Variants of a minibinder against a Pseudonocardia winged helix DNA-binding domain-containing protein

Target sequence: MAEPPADARLVPLLLDPTRLRIATALVATDEADFGAVRDRVGLTDSALSTQLKALAAADLITSRREPTGTAGRTWIGLTPQGREQVGAHIMALREIGSDASPGGPGHA

Starting binder sequence: SAAEALVRIYARIASKERRNADEDERIREYANLFEIIRIVFDEEELEDAIDALLSYLRENNPRGYEVIARKWERLR

Predicted structure:
């Protein structure tokens, strides 16, 4: 089967720049600390939590909480589906941006 | 160009998502978009993509324009 065109490989939820920035922060590791992601993308706790709920509802991320000291830590990771979709989204953006995929070969 | 169109789509989405956010949150959204642009576009297209973002911000969010223009100038 032929690979779909680049614009068809975009993930609508990742068209939001902040969600995409969160997702790219998670690509390099199995799990990332909530506070580290928050600081890297410049969000408050509540704003990051809201974004993570949207990503989790789409099965792109998972989280787990573990107690440490007097406060628990929350760990965030991409699901296997999430890793695949984030990677495909980035590659599609690069293809679109390079003008490598002109529109409409299916035009009759 | 395709790079310009992509940036304007993302900038419009960032503006929509910040309807209910305070000013600092809106500017952070544009800062995140700026970083995504730097990941996606190579050196030749990068300037066109940043110019598109700055043009959008000049018309739609002058404080955001100032912040992003300063970031860009420090990298040049």

All structures and effects described here were computed, and none was measured experimentally.

1. E35R with I39V was inferior by the score to the starting binder, which remained the parent. Both edits lay in helix 2, where Glu35 had packed against target Arg21 and Ile39 had grazed target Arg94. The variant could not be placed reliably. An arginine facing Arg21 may have been repelled, but the edits were not separated.

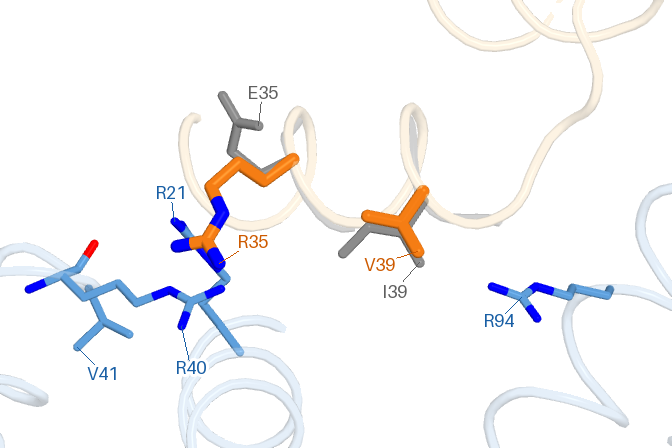
E35R and I39V overlaid on the parent pose near target Arg21 and Arg94, with old side chains gray, new ones orange and target residues blue. In every panel, a dashed line is a polar contact in that particular model; some don't hold up in repeat predictions, and the text doesn't count them.

2. N32W was disfavored by the calculation. In helix 2, Asn32 had packed against target Arg21 and hydrogen-bonded to target Thr18, Arg21 and the Val41 backbone. Tryptophan left the binding mode uncertain, plausibly because a bulky indole could not reproduce the bonds of a small amide.

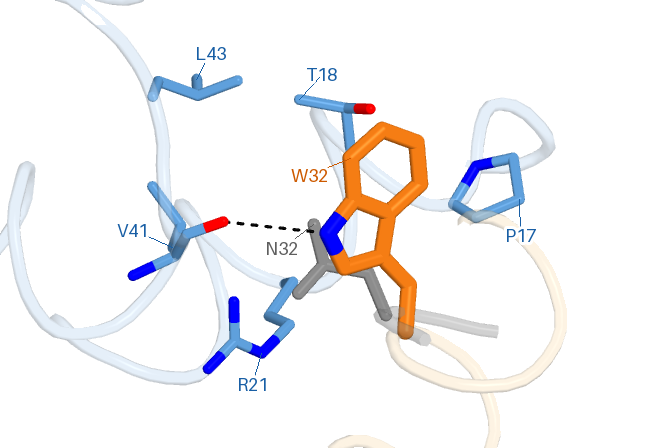
N32W beside target Thr18, Arg21 and Val41.

3. Y10R with L33V left the score essentially unchanged, and the parent was kept. Tyr10, in helix 1, had packed against target Leu15, Pro17 and Leu93 and hydrogen-bonded to His89 and the Leu14 backbone; binder Leu33 had touched target Pro17. Neither replacement held a steady contact, and the binder shifted. Its Leu6 and Ala14 lost their packing, while Asn32 and Glu35 reached target Pro17 and Glu35 formed a salt bridge with target Arg21, perhaps compensating.

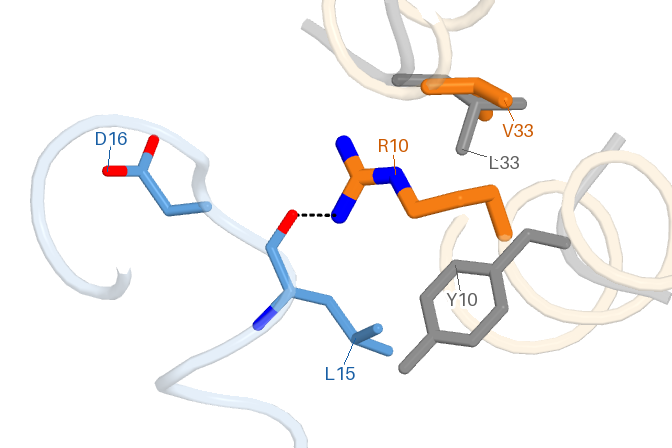
Y10R and L33V near target Leu15 and Asp16, with the parent overlaid on the variant pose.

4. N32M was predicted to impair binding, and no dependable pose emerged. Methionine is more flexible than tryptophan but lacks the amide through which Asn32 bonded to the target, suggesting that bulk alone was not the difficulty.

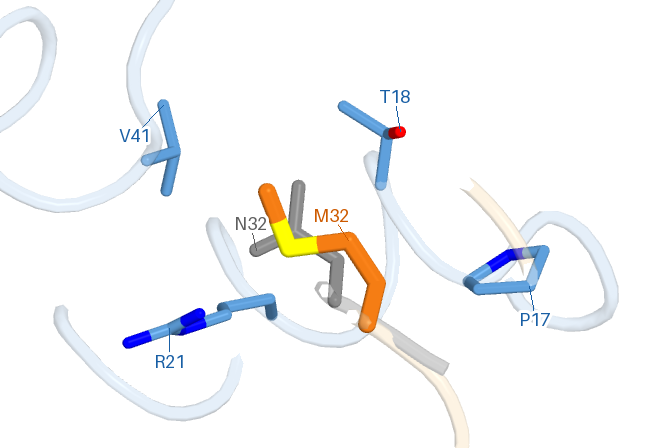
N32M among target Pro17, Thr18, Arg21 and Val41.

5. For E29K with N32Y, the predicted effect was negative. Glu29, in helix 2, had hydrogen-bonded to target Thr18 while lying near the like-charged target Asp16. Lysine might have relieved that repulsion, but the complex was not modelled with confidence. Replacing Asn32 could have sufficed to explain the result, leaving the effect of lysine unknown.

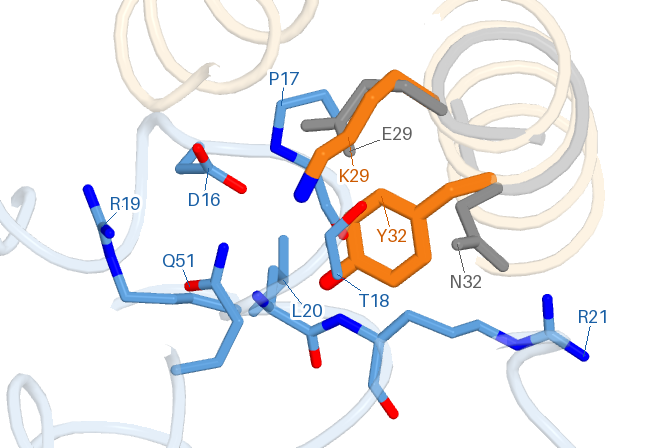
E29K and N32Y overlaid on the parent pose near target Asp16, Thr18 and Arg21.

6. The modelled interface deteriorated with L6F and A14L. In helix 1, Leu6 had rested on target Leu93 and Ala14 on target Pro17. The variant had no well-defined placement. Both edits added bulk at existing contacts, so either may have caused crowding.

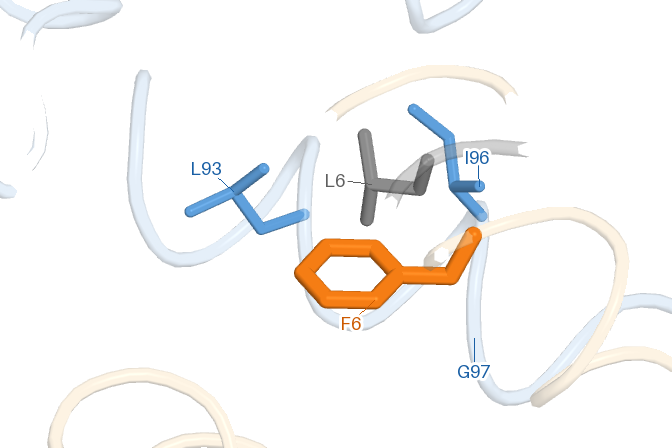
L6F beside target Leu93, Ile96 and Gly97.

7. I39M was superior by the score and became the parent. Whereas Ile39 had only brushed target Arg94, Met39 packed against target Thr24, and binder Tyr10 gained a contact with target Leu20. The longer, unbranched side chain probably reached a surface that isoleucine could not.

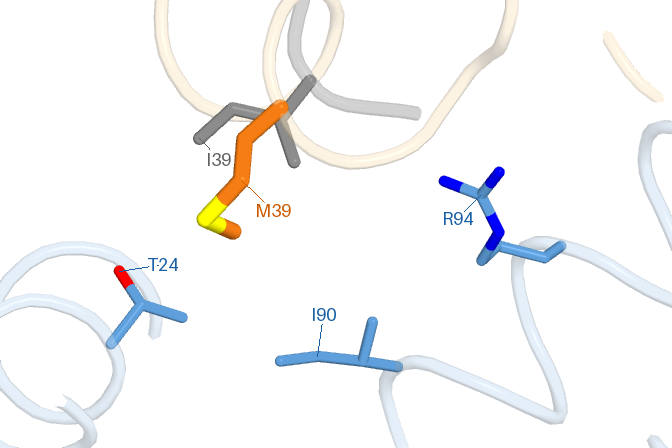
I39M near target Thr24, Ile90 and Arg94.

8. E17L with F34H was strongly disfavored by the calculation. Glu17, in helix 1, had formed a salt bridge with target Arg19 despite lying close to target Asp16; binder Phe34 had no persistent target contact. The pose became uncertain. Leucine could not supply the ion pair, although histidine may also have disturbed the binder's own packing.

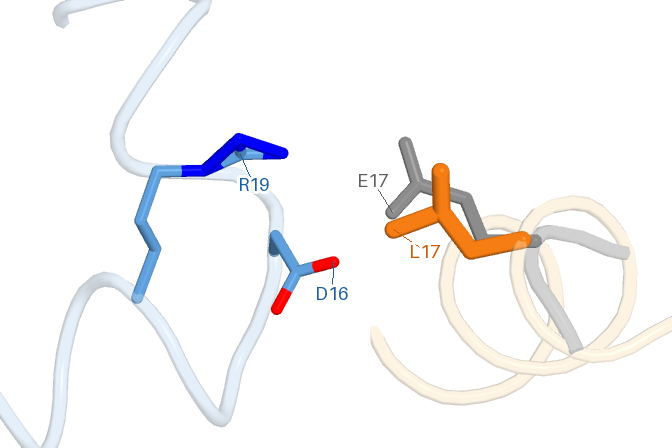
E17L overlaid on the parent pose near target Asp16 and Arg19.

9. A11I with E44P was predicted to improve binding, and both edits were carried forward. Neither position, in helices 1 and 3 respectively, contacted the target steadily before or after. Elsewhere, binder Tyr10 gained packing on target Asp16, and the Met39 backbone hydrogen-bonded to target Arg94. The benefit was presumably indirect, and the contacts did not reveal which edit produced it.

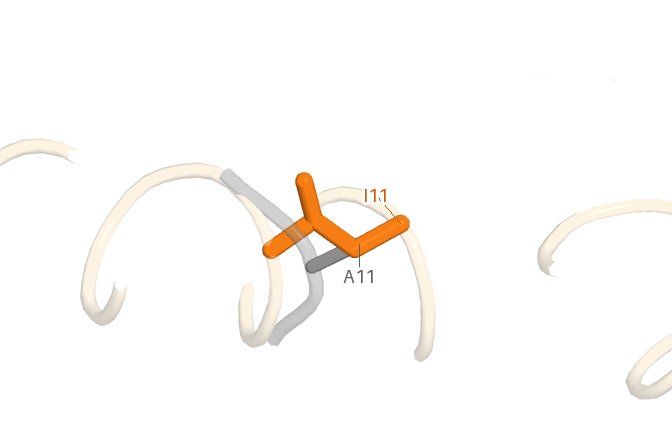
A11I, with no target residue near enough to be drawn.

10. With V40M, the modelled interface deteriorated sharply. Val40, in helix 2, had packed against target Leu93 and Arg94 and made a backbone hydrogen bond to the latter. Met40 retained only Leu93. Binder Tyr10 and Glu45 also lost contact with target Asp16 and Ser98, respectively, although binder Glu29 gained a hydrogen bond to target Thr18. Compact valine apparently fitted this site better than a long side chain.

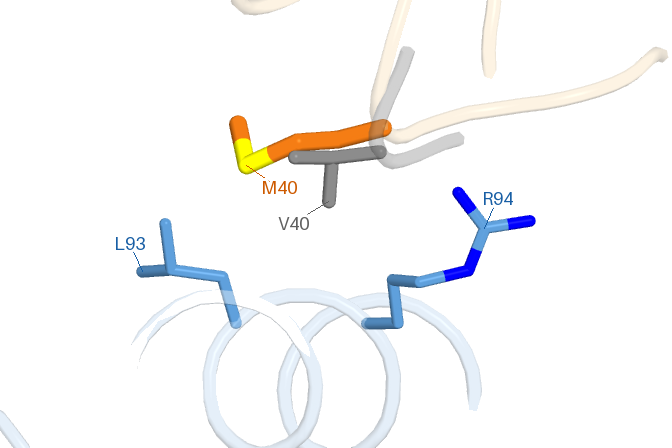
V40M beside target Leu93 and Arg94.

11. Y10W had a large positive predicted effect and became the parent. Trp10 kept the packing on target Pro17 and Leu93 but gave up the other contacts of tyrosine, including its hydrogen bonds. Binder Ile13 and Glu17 now packed against target Asp16, whose close like-charge encounters with binder Glu17 and Glu29 disappeared; binder Leu6 lost target Ile96. The broad indole may have seated helix 1 more favorably, easing repulsion. Since the arginine variant had also shed the tyrosine hydrogen bonds without a net penalty, they appeared dispensable.

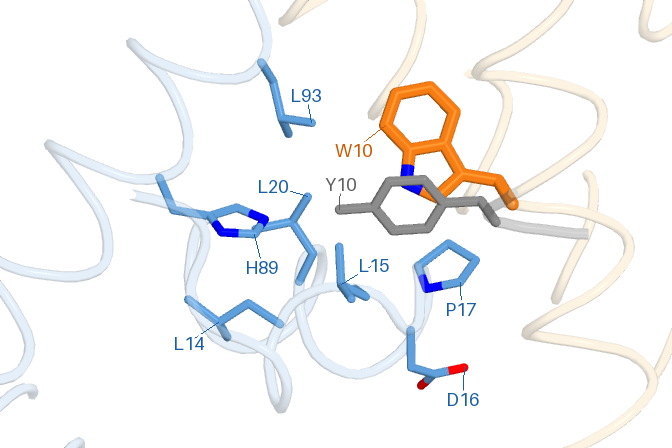
Y10W among target Leu15, Pro17, His89 and Leu93.

12. R18L was markedly inferior by the score. From the loop after helix 1, Arg18 had formed a salt bridge with target Asp16 and a hydrogen bond with target Thr18. A leucine side chain could make neither, which probably explains why the variant found no reliable position on the target.

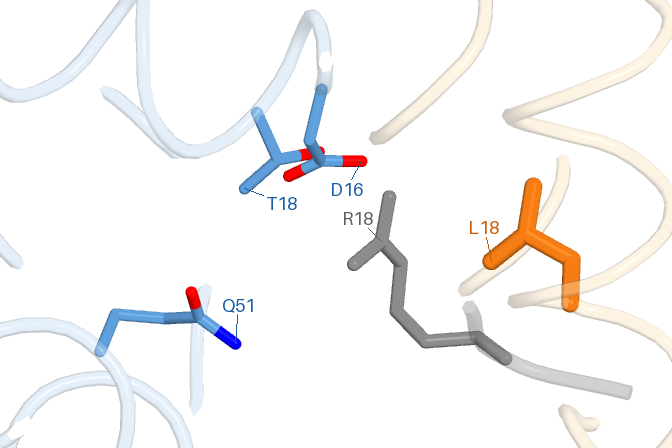
R18L overlaid on the parent pose near target Asp16 and Thr18.

13. The calculation favored A14G with R28Q, and this variant became the parent. Ala14 had packed against target Pro17, whereas Gly14 only skimmed it and Asp16. In helix 2, Arg28 had packed on target Gly42 and bonded to its backbone; Gln28 bonded to the Val41 backbone instead and packed on both residues. Binder Leu6 regained target Ile96. The shorter amide may have suited the exposed backbone, but neither edit was tested alone.

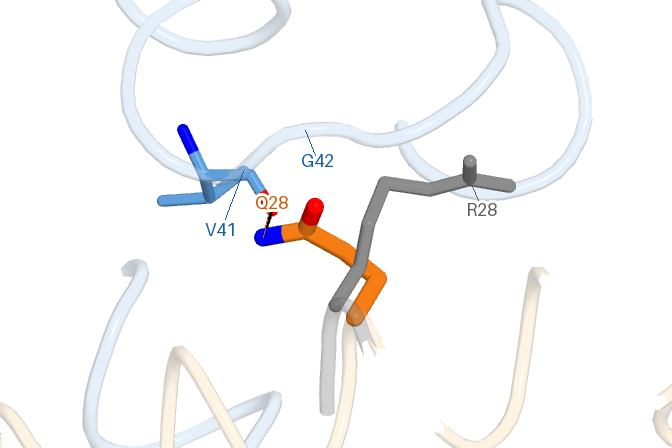
R28Q beside target Val41 and Gly42.

14. N32E was predicted to impair binding severely. In this parent, Asn32 packed against target Arg21 and Val41 and bonded to the Val41 backbone. Glutamate gave no trustworthy pose despite the nearby positive charge. It is longer and cannot donate a hydrogen bond, so this result, like the earlier replacements, suggested a site suited to a short amide.

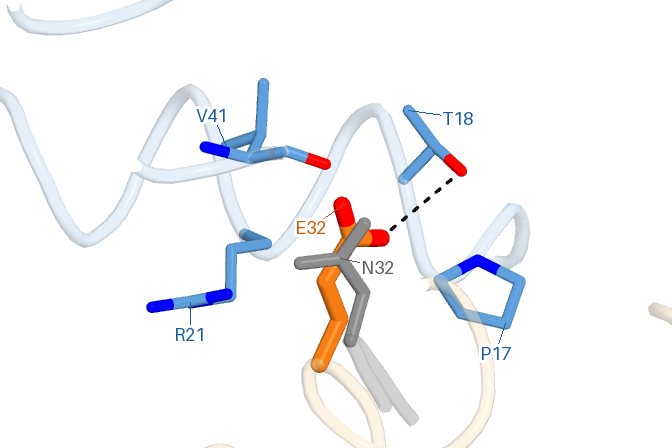
N32E near target Thr18, Arg21 and Val41.

15. S1A with R18W was strongly disfavored. The N-terminal edit removed only a faint contact with target Gly103. Trp18 still hydrogen-bonded to target Thr18 and packed against Pro17, but the salt bridge to Asp16 was gone. Binder Glu17 also lost target Asp16 and Arg19, and binder Leu33 lost target Pro17. Together with R18L, this suggested that nonpolar packing could not replace the charge of Arg18.

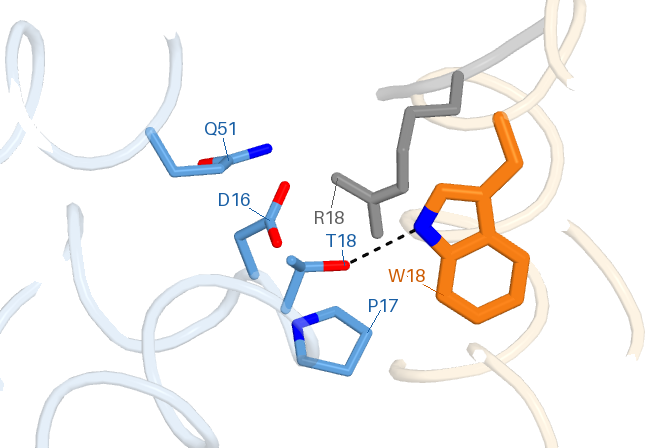
R18W near target Asp16, Pro17 and Thr18.

16. The predicted effect of E17I with E45N was strongly negative, and the pose was unresolved. Glu17 had packed against target Asp16 and paired with target Arg19, while Glu45, in helix 3, had only marginally contacted target Gly97. Removing the salt bridge was the likelier cause, as with E17L, although both variants carried a second edit.

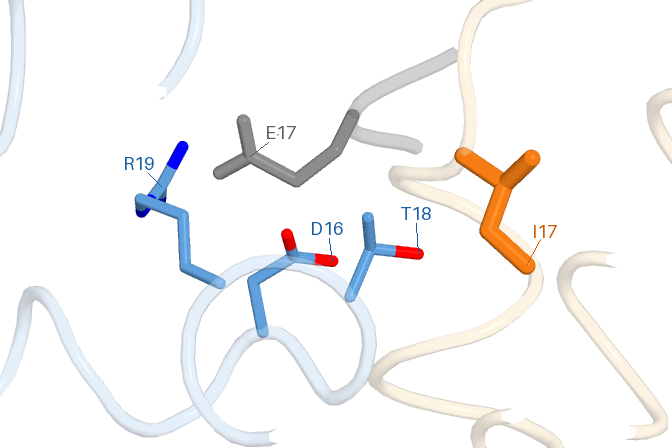
E17I overlaid on the parent pose near target Asp16 and Arg19.

17. A2Y with V40D was far inferior by the score. Ala2, early in helix 1, had lightly touched target Ile96, Gly97 and Asp99, and Val40 had packed against target Leu93. The variant did not dock convincingly. A carboxylate against leucine was probably costly, though crowding by tyrosine could not be excluded.

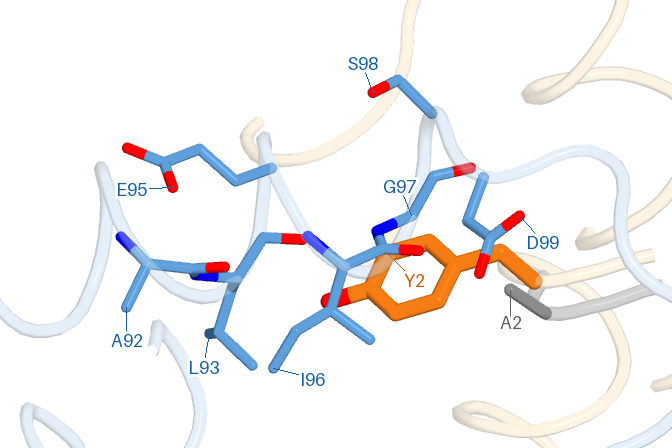
A2Y overlaid on the parent pose near target Ile96, Gly97 and Asp99.

18. The modelled interface deteriorated greatly with L6S and E35L. Leu6 had packed against target Ile96, and Glu35 against target Arg21. No clear binding mode remained. Serine offered less nonpolar surface and leucine removed a charge complementary to arginine; either change could have been responsible.

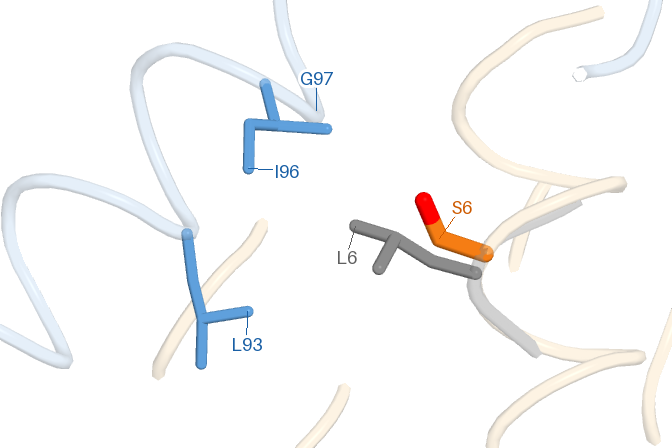
L6S overlaid on the parent pose near target Leu93 and Ile96.

Variant 13 was the best overall, carrying Y10W, A11I, A14G, R28Q, I39M and E44P. It was far superior to the starting binder by the score, and its interface was predicted with confidence.

Final binder sequence: SAAEALVRIWIRIGSKERRNADEDERIQEYANLFEIIRMVFDEPELEDAIDALLSYLRENNPRGYEVIARKWERLR

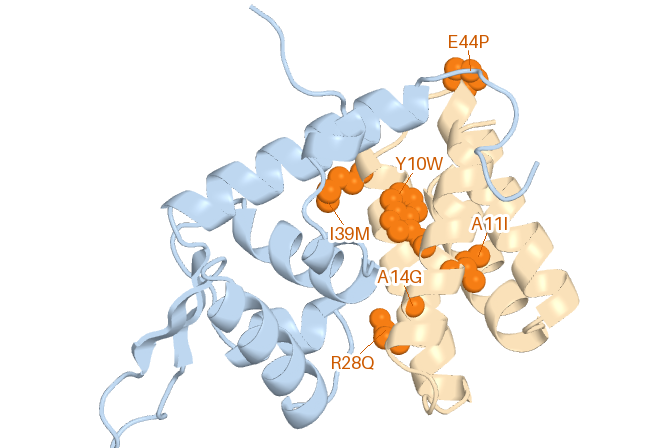
The final complex, with the target pale blue, the binder pale orange and side chains differing from the start as orange spheres.

The predictions favored a binder combining nonpolar packing with a few specific polar contacts. Single edits supported Trp10 against target Pro17 and Leu93, a long Met39 reaching target Thr24 and Ile90, and a compact Val40 on target Leu93. They also supported a short amide at binder position 32, bonding to the target Val41 backbone, and Arg18 pairing with target Asp16.

Paired edits gave weaker support for binder Glu17 opposite target Arg19, Glu35 beside target Arg21, Leu6 on target Ile96 and Gln28 at target Val41 and Gly42. Binder Ile13 and Ile36 packed against target Leu15 and Leu20, respectively, but were never varied. The calculations argued against larger or acidic replacements for Asn32, nonpolar replacements for either salt-bridging residue, and a long or charged side chain at position 40.